Mutating an antibody Fv against a bacterial Mrr domain protein

The target is a bacterial restriction endonuclease type IV Mrr domain-containing protein, possibly a single domain of it: MSKHESWRTRQYWKEVGGLLIEEFYAVRRSDKNNTAGRHIDGVIVLGEKEQIAKSSVYDLQGKDIIVIQTKASRLGMYLMGQAFFSRELMKRFKPNSIRVVAICKQSDVEMEKLCAEHNIQVVVIPDK

The starting Fv, with its heavy (H:) and light (L:) chains each numbered sequentially, is: VH: QITLKESGPTLVKPTQTLTLTCTFSGFPPSPDIIIMSWIRQPPGKALEWLASIPNKYDKFYNPSLKSRLTVTKDTSKNQVVLTMTNMDPVDTATYYCARPQKQAFTYWGQGTLVTVSS VL: DIQMTQSPSSLSTSVGDRVTITCRASQDIRYQLAWYQQKPGKAPKLLIYDADTLRSGVASRFSGSGSGTDFTFTISSLQPEDVATYFCQQQRFDTATFGQGTKLEIK

Modelled complex:
């Protein structure tokens, strides 16, 4: 996650609270199983005290979580795809609930409508 | 500094629709990350959360009142609007807008008393 | 749908005394609990969030503890200006529920 992406993710987290896990290691790399490693830009665990951690492993079972993907660019299909499939990847950890947030620099009316139809919350954080 | 102010009618007749506006200022880098909530308090009674709106598409309502409530957000005007249909005398309360942060309501407007009577 | 049960409903005690108020949640809410002070005719004031974190600018005589379902709010030494109603609040599943309040008076 770039400096500009990390800054945006943390601005959102400062409003929401809870535990922010940056660069959550959602899928373990396995050459044997032809699987690339996958990291999620941010996972907020609600109900925890405010803190930041960088961890590849955290027990998310039964937790209410927010899955975050961030780009320092306009809302587009690449970010939307990352957000959509990050929700699907996170189901393996059996959280109680998952909300999905796509953080971008600038929105797009048509893409926002599509995000809403798929329960992806769009958050716009412009450059400073 | 975040500031919040409720505006709207103070007297409503039974069956009418209440419309309240919350005007906010002093917001962070983006109005899109500011969540606004509506909370009411009948005289001498407990606070009751009504609705929250993080953005123009996502809205959360108190399940017991959901059919009567509509909340909208206009970030260009720094306003959140609550509409509550079919008002009844039991809905007489002070209505607050509030800003949730960190899973708590950190900022509150001064409140507006809405009386529902004939 | 999470219910908050607060006790006692009212309390009368002396300046300098320790005050203890409790809230019980019907479900595990972990640390998602806040405490508020409300004086007559005024909006509520947030004192404590995340169960035990004191809001900046709030006097150190106020404290909170607990997690899960059982929570405690304490005033270590009651002051005259602390006469108010105190209540807890939880926010889980994008909904919020408030306790019914504890009216605190000075003898």
């Amino acid at each position: 996650m770039s400096k500009h992406e990390s800054w945006r993710t943390r601005q959102y987290w400062k409003e929401v609270g809870g535990l922010l896990i940056e660069e959550f290691y959602a899928v373990r790399r396995s050459d044997k199983n032809n699987t690339a490693g996958r990291h999620i830009d941010g996972v907020i665990v609600l109900g925890e005290k405010e803190q930041i951690a960088k961890s590849s492993v955290y027990d998310l079972q039964g937790k209410d979580i927010i899955v975050i993907q961030t780009k320092a660019s306009r809302l587009g299909m690449y970010l939307m795809g990352q957000a959509f499939f990050s929700r699907e990847l996170m189901k393996r950890f059996k959280p109680n609930s998952i909300r999905v947030v796509a953080i971008c620099k600038q929105s797009d009316v048509e893409m926002e409508k599509l995000c809403a139809e798929h329960n992806i919350q769009v958050v716009v954080i412009p450059d400073k | 500094q975040i500031t919040l102010k409720e505006s709207g009618p103070t007297l409503v007749k039974p069956t009418q629709t209440l419309t309240l506006t919350c005007t906010f200022s002093g917001f962070p880098p983006s109005p899109d990350i500011i969540i606004m909530s509506w909370i009411r308090q009948p005289p001498g009674k407990a606070l009751e959360w009504l609705a929250s709106i993080p953005n123009k598409y996502d809205k959360f309502y108190n399940p017991s009142l959901k059919s009567r409530l509509t909340v909208t957000k206009d970030t260009s005007k720094n306003q959140v609007v609550l509409t509550m249909t079919n008002m009844d005398p039991v809905d007489t309360a002070t209505y607050y807008c509030a800003r949730p942060q960190k899973q708590a309501f950190t900022y509150w407007g001064q409140g507006t008393l809405v009386t529902v009577s004939s | 749908d999470i219910q908050m049960t607060q006790s006692p409903s009212s309390l009368s005690t002396s300046v300098g005394d320790r005050v203890t108020i409790t809230c019980r949640a019907s479900q595990d809410i972990r640390y998602q609990l806040a405490w508020y002070q409300q004086k007559p005719g005024k909006a509520p004031k947030l004192l404590i969030y995340d169960a035990d974190t004191l809001r900046s600018g709030v006097a150190s005589r106020f404290s909170g503890s607990g997690s899960g379902t059982d929570f405690t709010f304490t005033i270590s030494s009651l002051q005259p200006e602390d006469v108010a109603t105190y209540f807890c609040q939880q926010q889980r599943f994008d909904t919020a529920t408030f306790g019914q309040g504890t009216k605190l008076e000075i003898k």

All structures and effects on binding here are computed predictions, not measurements.

Round 1 makes H:D58Y, which is expected to enhance affinity. The aspartate touches only target Gln121, whereas the tyrosine also lies against target Asn119 and hydrogen bonds to its backbone. Nearby, H:Pro54 and H:Asn55 gain contacts. The larger, uncharged ring probably covers this surface better. This design becomes the reference, on which further mutations are made and judged.

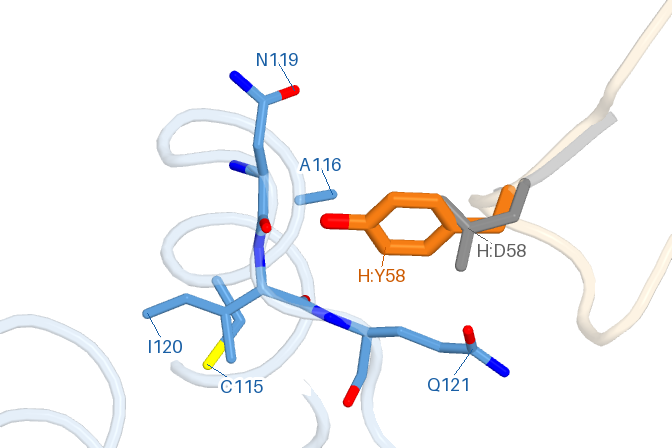
H:D58Y near target Asn119 and Gln121, with the old side chain gray, the new one orange and target residues blue. Only one of the repeated predictions is pictured each time, with dashes for its possible hydrogen bonds; the description keeps to bonds found in a majority of the models.

Round 2 combines H:N55D, H:K102D, L:Y31G and L:F93L, and is predicted to be severely damaging. The variant cannot be placed reliably, so only the old contacts offer clues. H:Lys102 forms a salt bridge with target Glu50, which an aspartate might repel. However, H:Asn55, L:Tyr31 and L:Phe93 also meet the target, including Val122, Gly47 and Leu46 respectively, so no single mutation can be blamed. All are dropped.

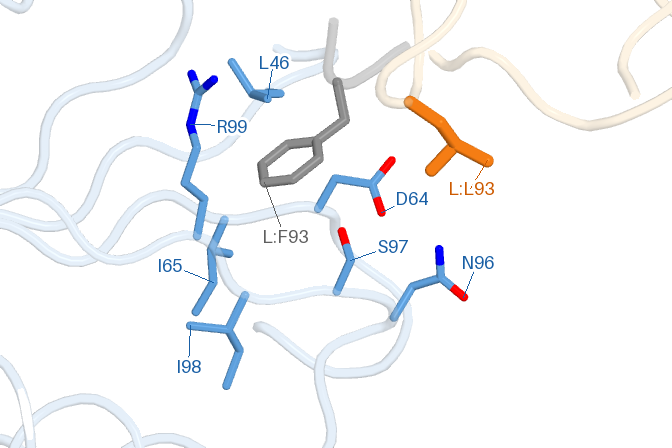
L:F93L, overlaid on the reference pose, near target Leu46, Asp64 and Arg99.

In round 3, L:F93A is predicted to be neutral. The phenylalanine rests against target Leu46, Asp64 and Arg99, while alanine only grazes Asp64. A hydrogen bond to the target backbone is gained at L:Arg92 and another lost at H:Gln103. The ring seems dispensable despite its contacts. The reference stays.

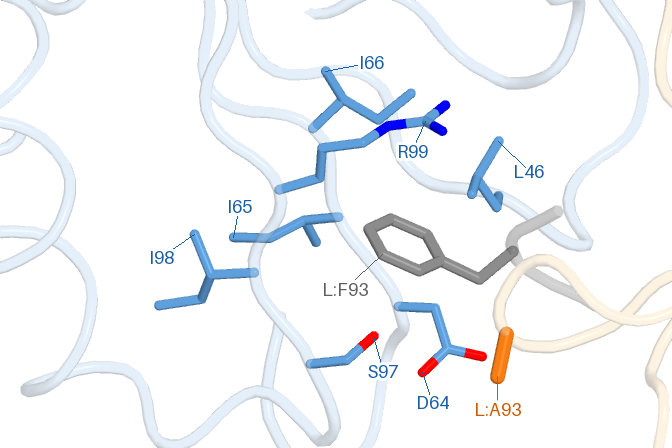
L:F93A beside target Leu46, Asp64 and Arg99.

Round 4 tries L:Y31S, which is predicted to be tolerated, without gain. The tyrosine leans on target Lys49 and bonds to target Gly47 backbone to backbone. Serine gives up Lys49 but still hydrogen bonds to the Gly47 backbone, suggesting that this link does not need a ring. It is not kept.

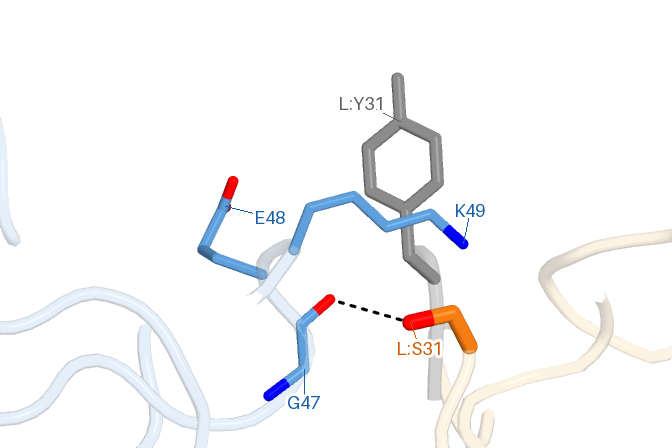
L:Y31S with target Gly47, Glu48 and Lys49.

Round 5 pairs H:R99F with L:F93E and gives a poorer predicted binder. The salt bridge from H:Arg99 to target Glu15 gives way to a glancing contact. L:Glu93 loses the ring's packing and only brushes target Asp64 and Asn96. Removing a charge pair and placing one acid near another are both plausible costs, and the pair is discarded.

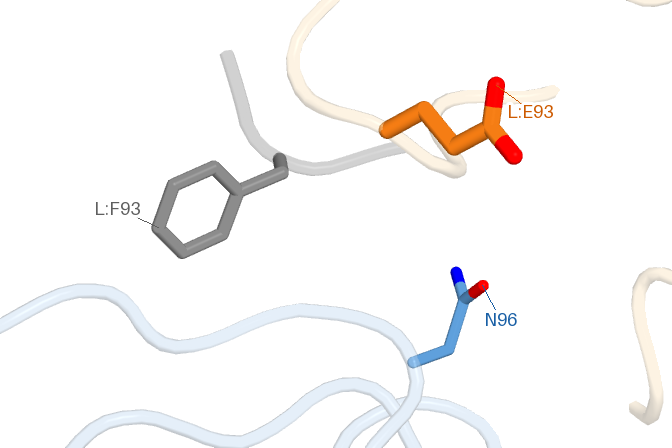
L:F93E near target Asn96, with the old binder overlaid on the new pose.

Round 6, H:Y57H with L:R92Y, is expected to leave affinity about the same. Histidine retains the tyrosine's contacts with Glu112 and Ala116 on a target helix, but not Lys113. L:Tyr92 makes no lasting contact where arginine paired with target Asp64. That salt bridge may be expendable, unless the mutations offset each other. Neither is carried forward.

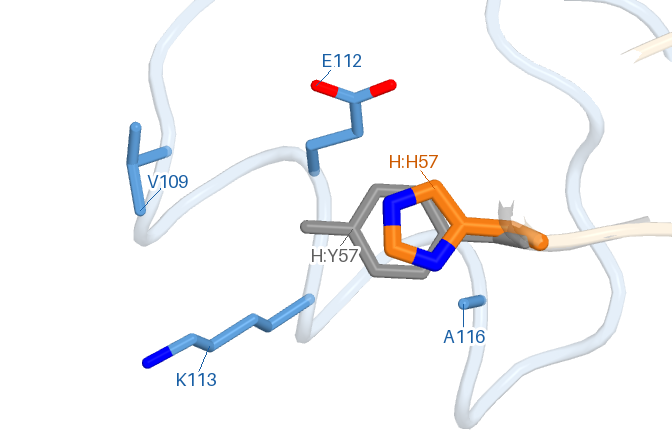
H:Y57H beside target Glu112, Lys113 and Ala116.

Round 7 introduces H:S30P and H:I33L, together predicted to be beneficial. In the first heavy-chain loop, serine only skims the target, whereas proline settles against target Ile125 and Pro126. Leucine keeps the isoleucine's contacts with target Glu15, Val123 and Ile125 and also reaches the helix residues Gln11 and Tyr12. Closer nonpolar packing is a likely explanation, though the credit cannot be divided. Both enter the reference.

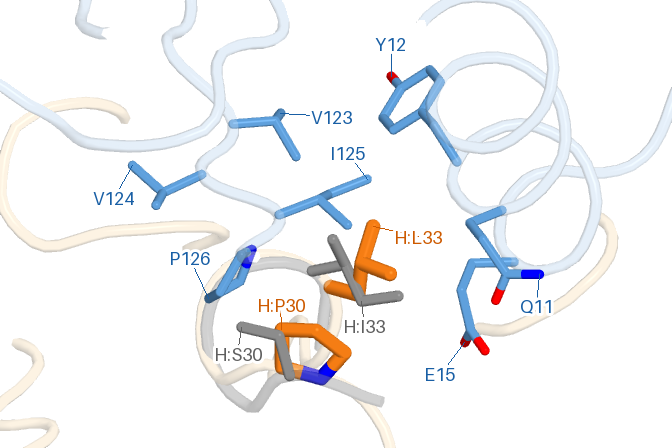
H:S30P and H:I33L among target Gln11, Tyr12, Glu15, Ile125 and Pro126.

In round 8, H:K56I and L:T95S are predicted to be neutral. Neither position holds a steady contact before or after, which fits the outcome. New contacts from H:Asn55 to target Glu112 and from H:Tyr58 to target Ile120 bring no evident benefit, and the reference is unchanged.

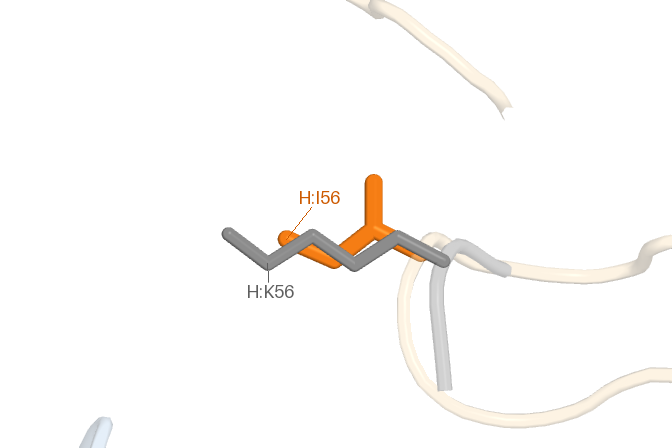
H:K56I, with no target residue near enough to draw.

Round 9 joins L:R30G to L:F93A and yields a better predicted binder. Glycine gives up the arginine's salt bridge to target Glu48 and most of its contact with Gly47. Alanine retains only a light touch on target Asp64. Elsewhere, H:Tyr58 gains a hydrogen bond to target Asn119 and contact with Ile120.

The local losses do not explain the improvement, although trimming bulky side chains may let the Fv seat differently. Since L:F93A alone looked neutral in an earlier reference, L:R30G or the combination is the likelier cause. Both are kept.

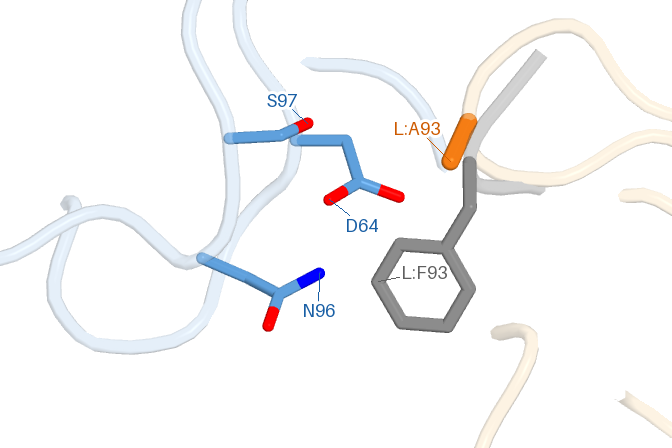
L:F93A near target Asp64, Asn96 and Ser97.

Round 10 makes H:Y58F, which is predicted to be tolerated, with no clear change. Phenylalanine loses the hydrogen bond to target Asn119 but still covers Asn119, Ile120 and Gln121. This suggests that the ring matters more than its hydroxyl. The reference retains tyrosine.

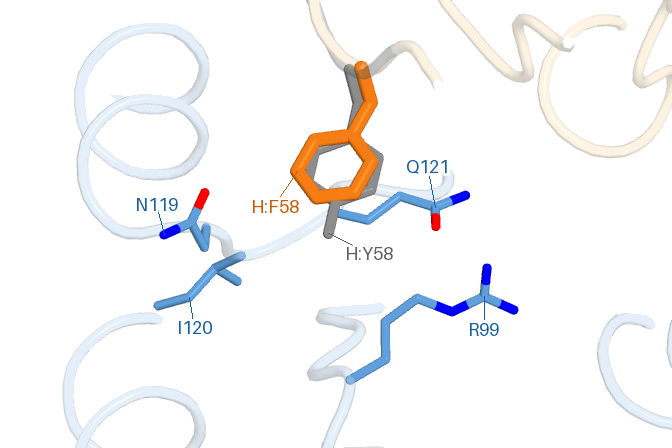
H:Y58F with target Asn119, Ile120 and Gln121.

Round 11 brings together H:P29G, H:P100L, L:Q32N and L:T95I, a set predicted to be advantageous. Only L:Gln32 has steady target contacts, touching Leu46 and hydrogen bonding to the Gly47 backbone, and the shorter asparagine scarcely reaches Gly47. H:Tyr58 gains contact with target Arg99, while H:Pro54 and H:Lys102 lose some packing. These contacts do not account for the result; replacing prolines might relax the loops, but that is conjecture. All four join the reference.

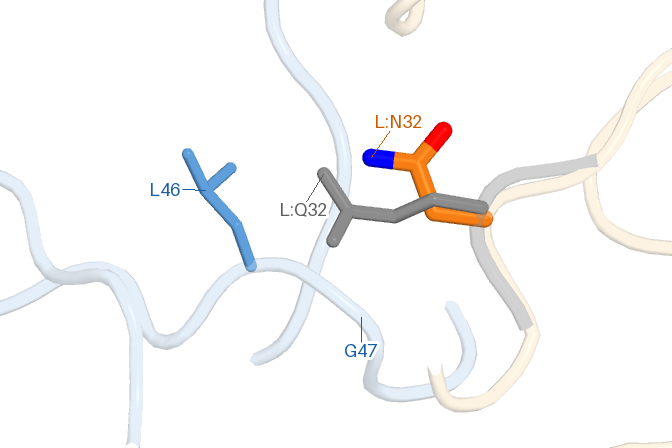
L:Q32N beside target Leu46 and Gly47.

In round 12, H:Y58L and L:G30V are expected to reduce affinity. Tyrosine spans target Arg99, Asn119, Ile120 and Gln121, but leucine reaches only Gln121. Valine fits more closely against target Gly47, while L:Ala93 loses its backbone hydrogen bond to target Asp64. The missing ring is a plausible cause, though valine may contribute. Both are set aside.

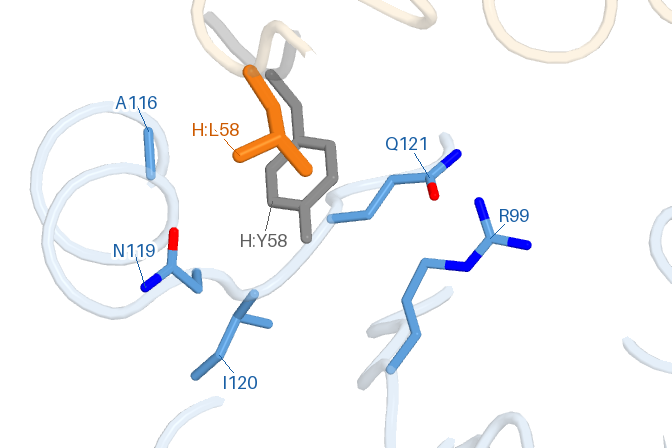
H:Y58L near target Arg99, Asn119, Ile120 and Gln121.

Round 13 tests H:Y58E alone, and it is predicted to be deleterious. Like aspartate and leucine here, glutamate contacts only target Gln121. H:Asn55 also loses its hydrogen bond to target Glu112. Because acidic and aliphatic side chains share this shrunken footprint, the site appears to prefer a broad aromatic face. Tyrosine stays.

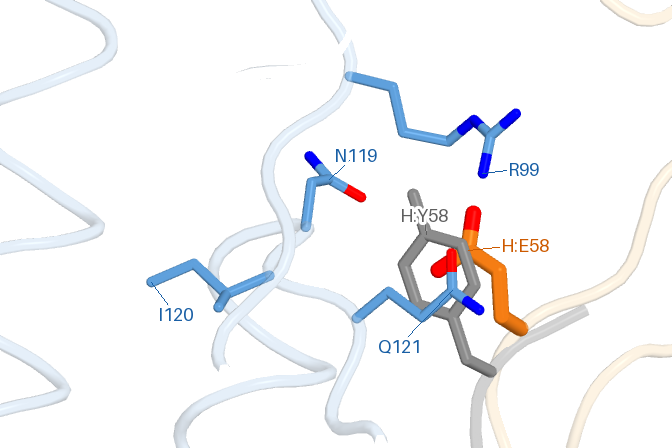
H:Y58E with target Arg99, Asn119, Ile120 and Gln121.

Round 14 makes H:F60Y, which is predicted to be neutral. Either ring lies against target Arg99, and the added hydroxyl finds no hydrogen bond partner on the target. Gains at H:Pro54 and H:Lys102 accompany losses at H:Tyr58 and L:Asp94. The mutation is not adopted.

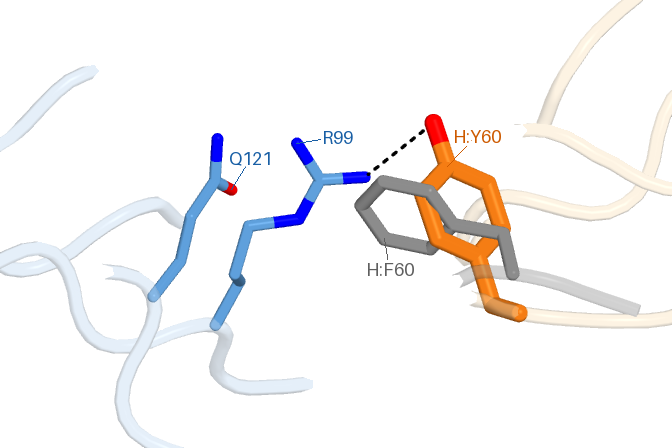
H:F60Y beside target Arg99 and Gln121.

The best design is the reference from round 11, a far better predicted binder than the start, with a confidently modelled interface. It carries H:P29G, H:S30P, H:I33L, H:D58Y, H:P100L, L:R30G, L:Q32N, L:F93A and L:T95I.

Its sequence is: VH: QITLKESGPTLVKPTQTLTLTCTFSGFPGPPDLIIMSWIRQPPGKALEWLASIPNKYYKFYNPSLKSRLTVTKDTSKNQVVLTMTNMDPVDTATYYCARLQKQAFTYWGQGTLVTVSS VL: DIQMTQSPSSLSTSVGDRVTITCRASQDIGYNLAWYQQKPGKAPKLLIYDADTLRSGVASRFSGSGSGTDFTFTISSLQPEDVATYFCQQQRADIATFGQGTKLEIK

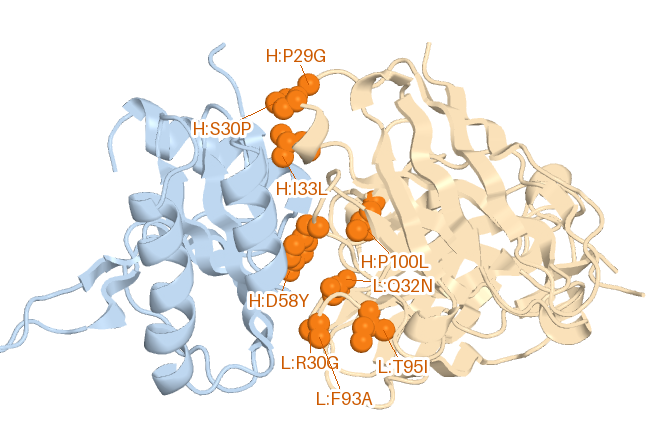
The whole final complex, with the target pale blue, the binder pale orange and side chains that differ from the start as orange spheres.

Against this target, the predictions most clearly favor an aromatic residue at H:58, either tyrosine or phenylalanine, lying over target Asn119 to Gln121. They also favor the nonpolar pair H:Pro30 and H:Leu33, the former against target Ile125 and Pro126 and the latter against Tyr12 and Glu15. Complementary charges surround this packing: H:Arg99 meets target Glu15, H:Lys102 meets target Glu50, L:Asp50 and L:Asp52 meet target Lys49, and L:Asp94 meets target Arg99, although none is tested alone.

Small side chains are favored at L:30 and L:93 in combination, so more contact is not always better. The predictions argue against an acid at H:58 and, less certainly because other mutations came along, against leucine there, an acid at L:93, or removal of the positive charges at H:99 and H:102.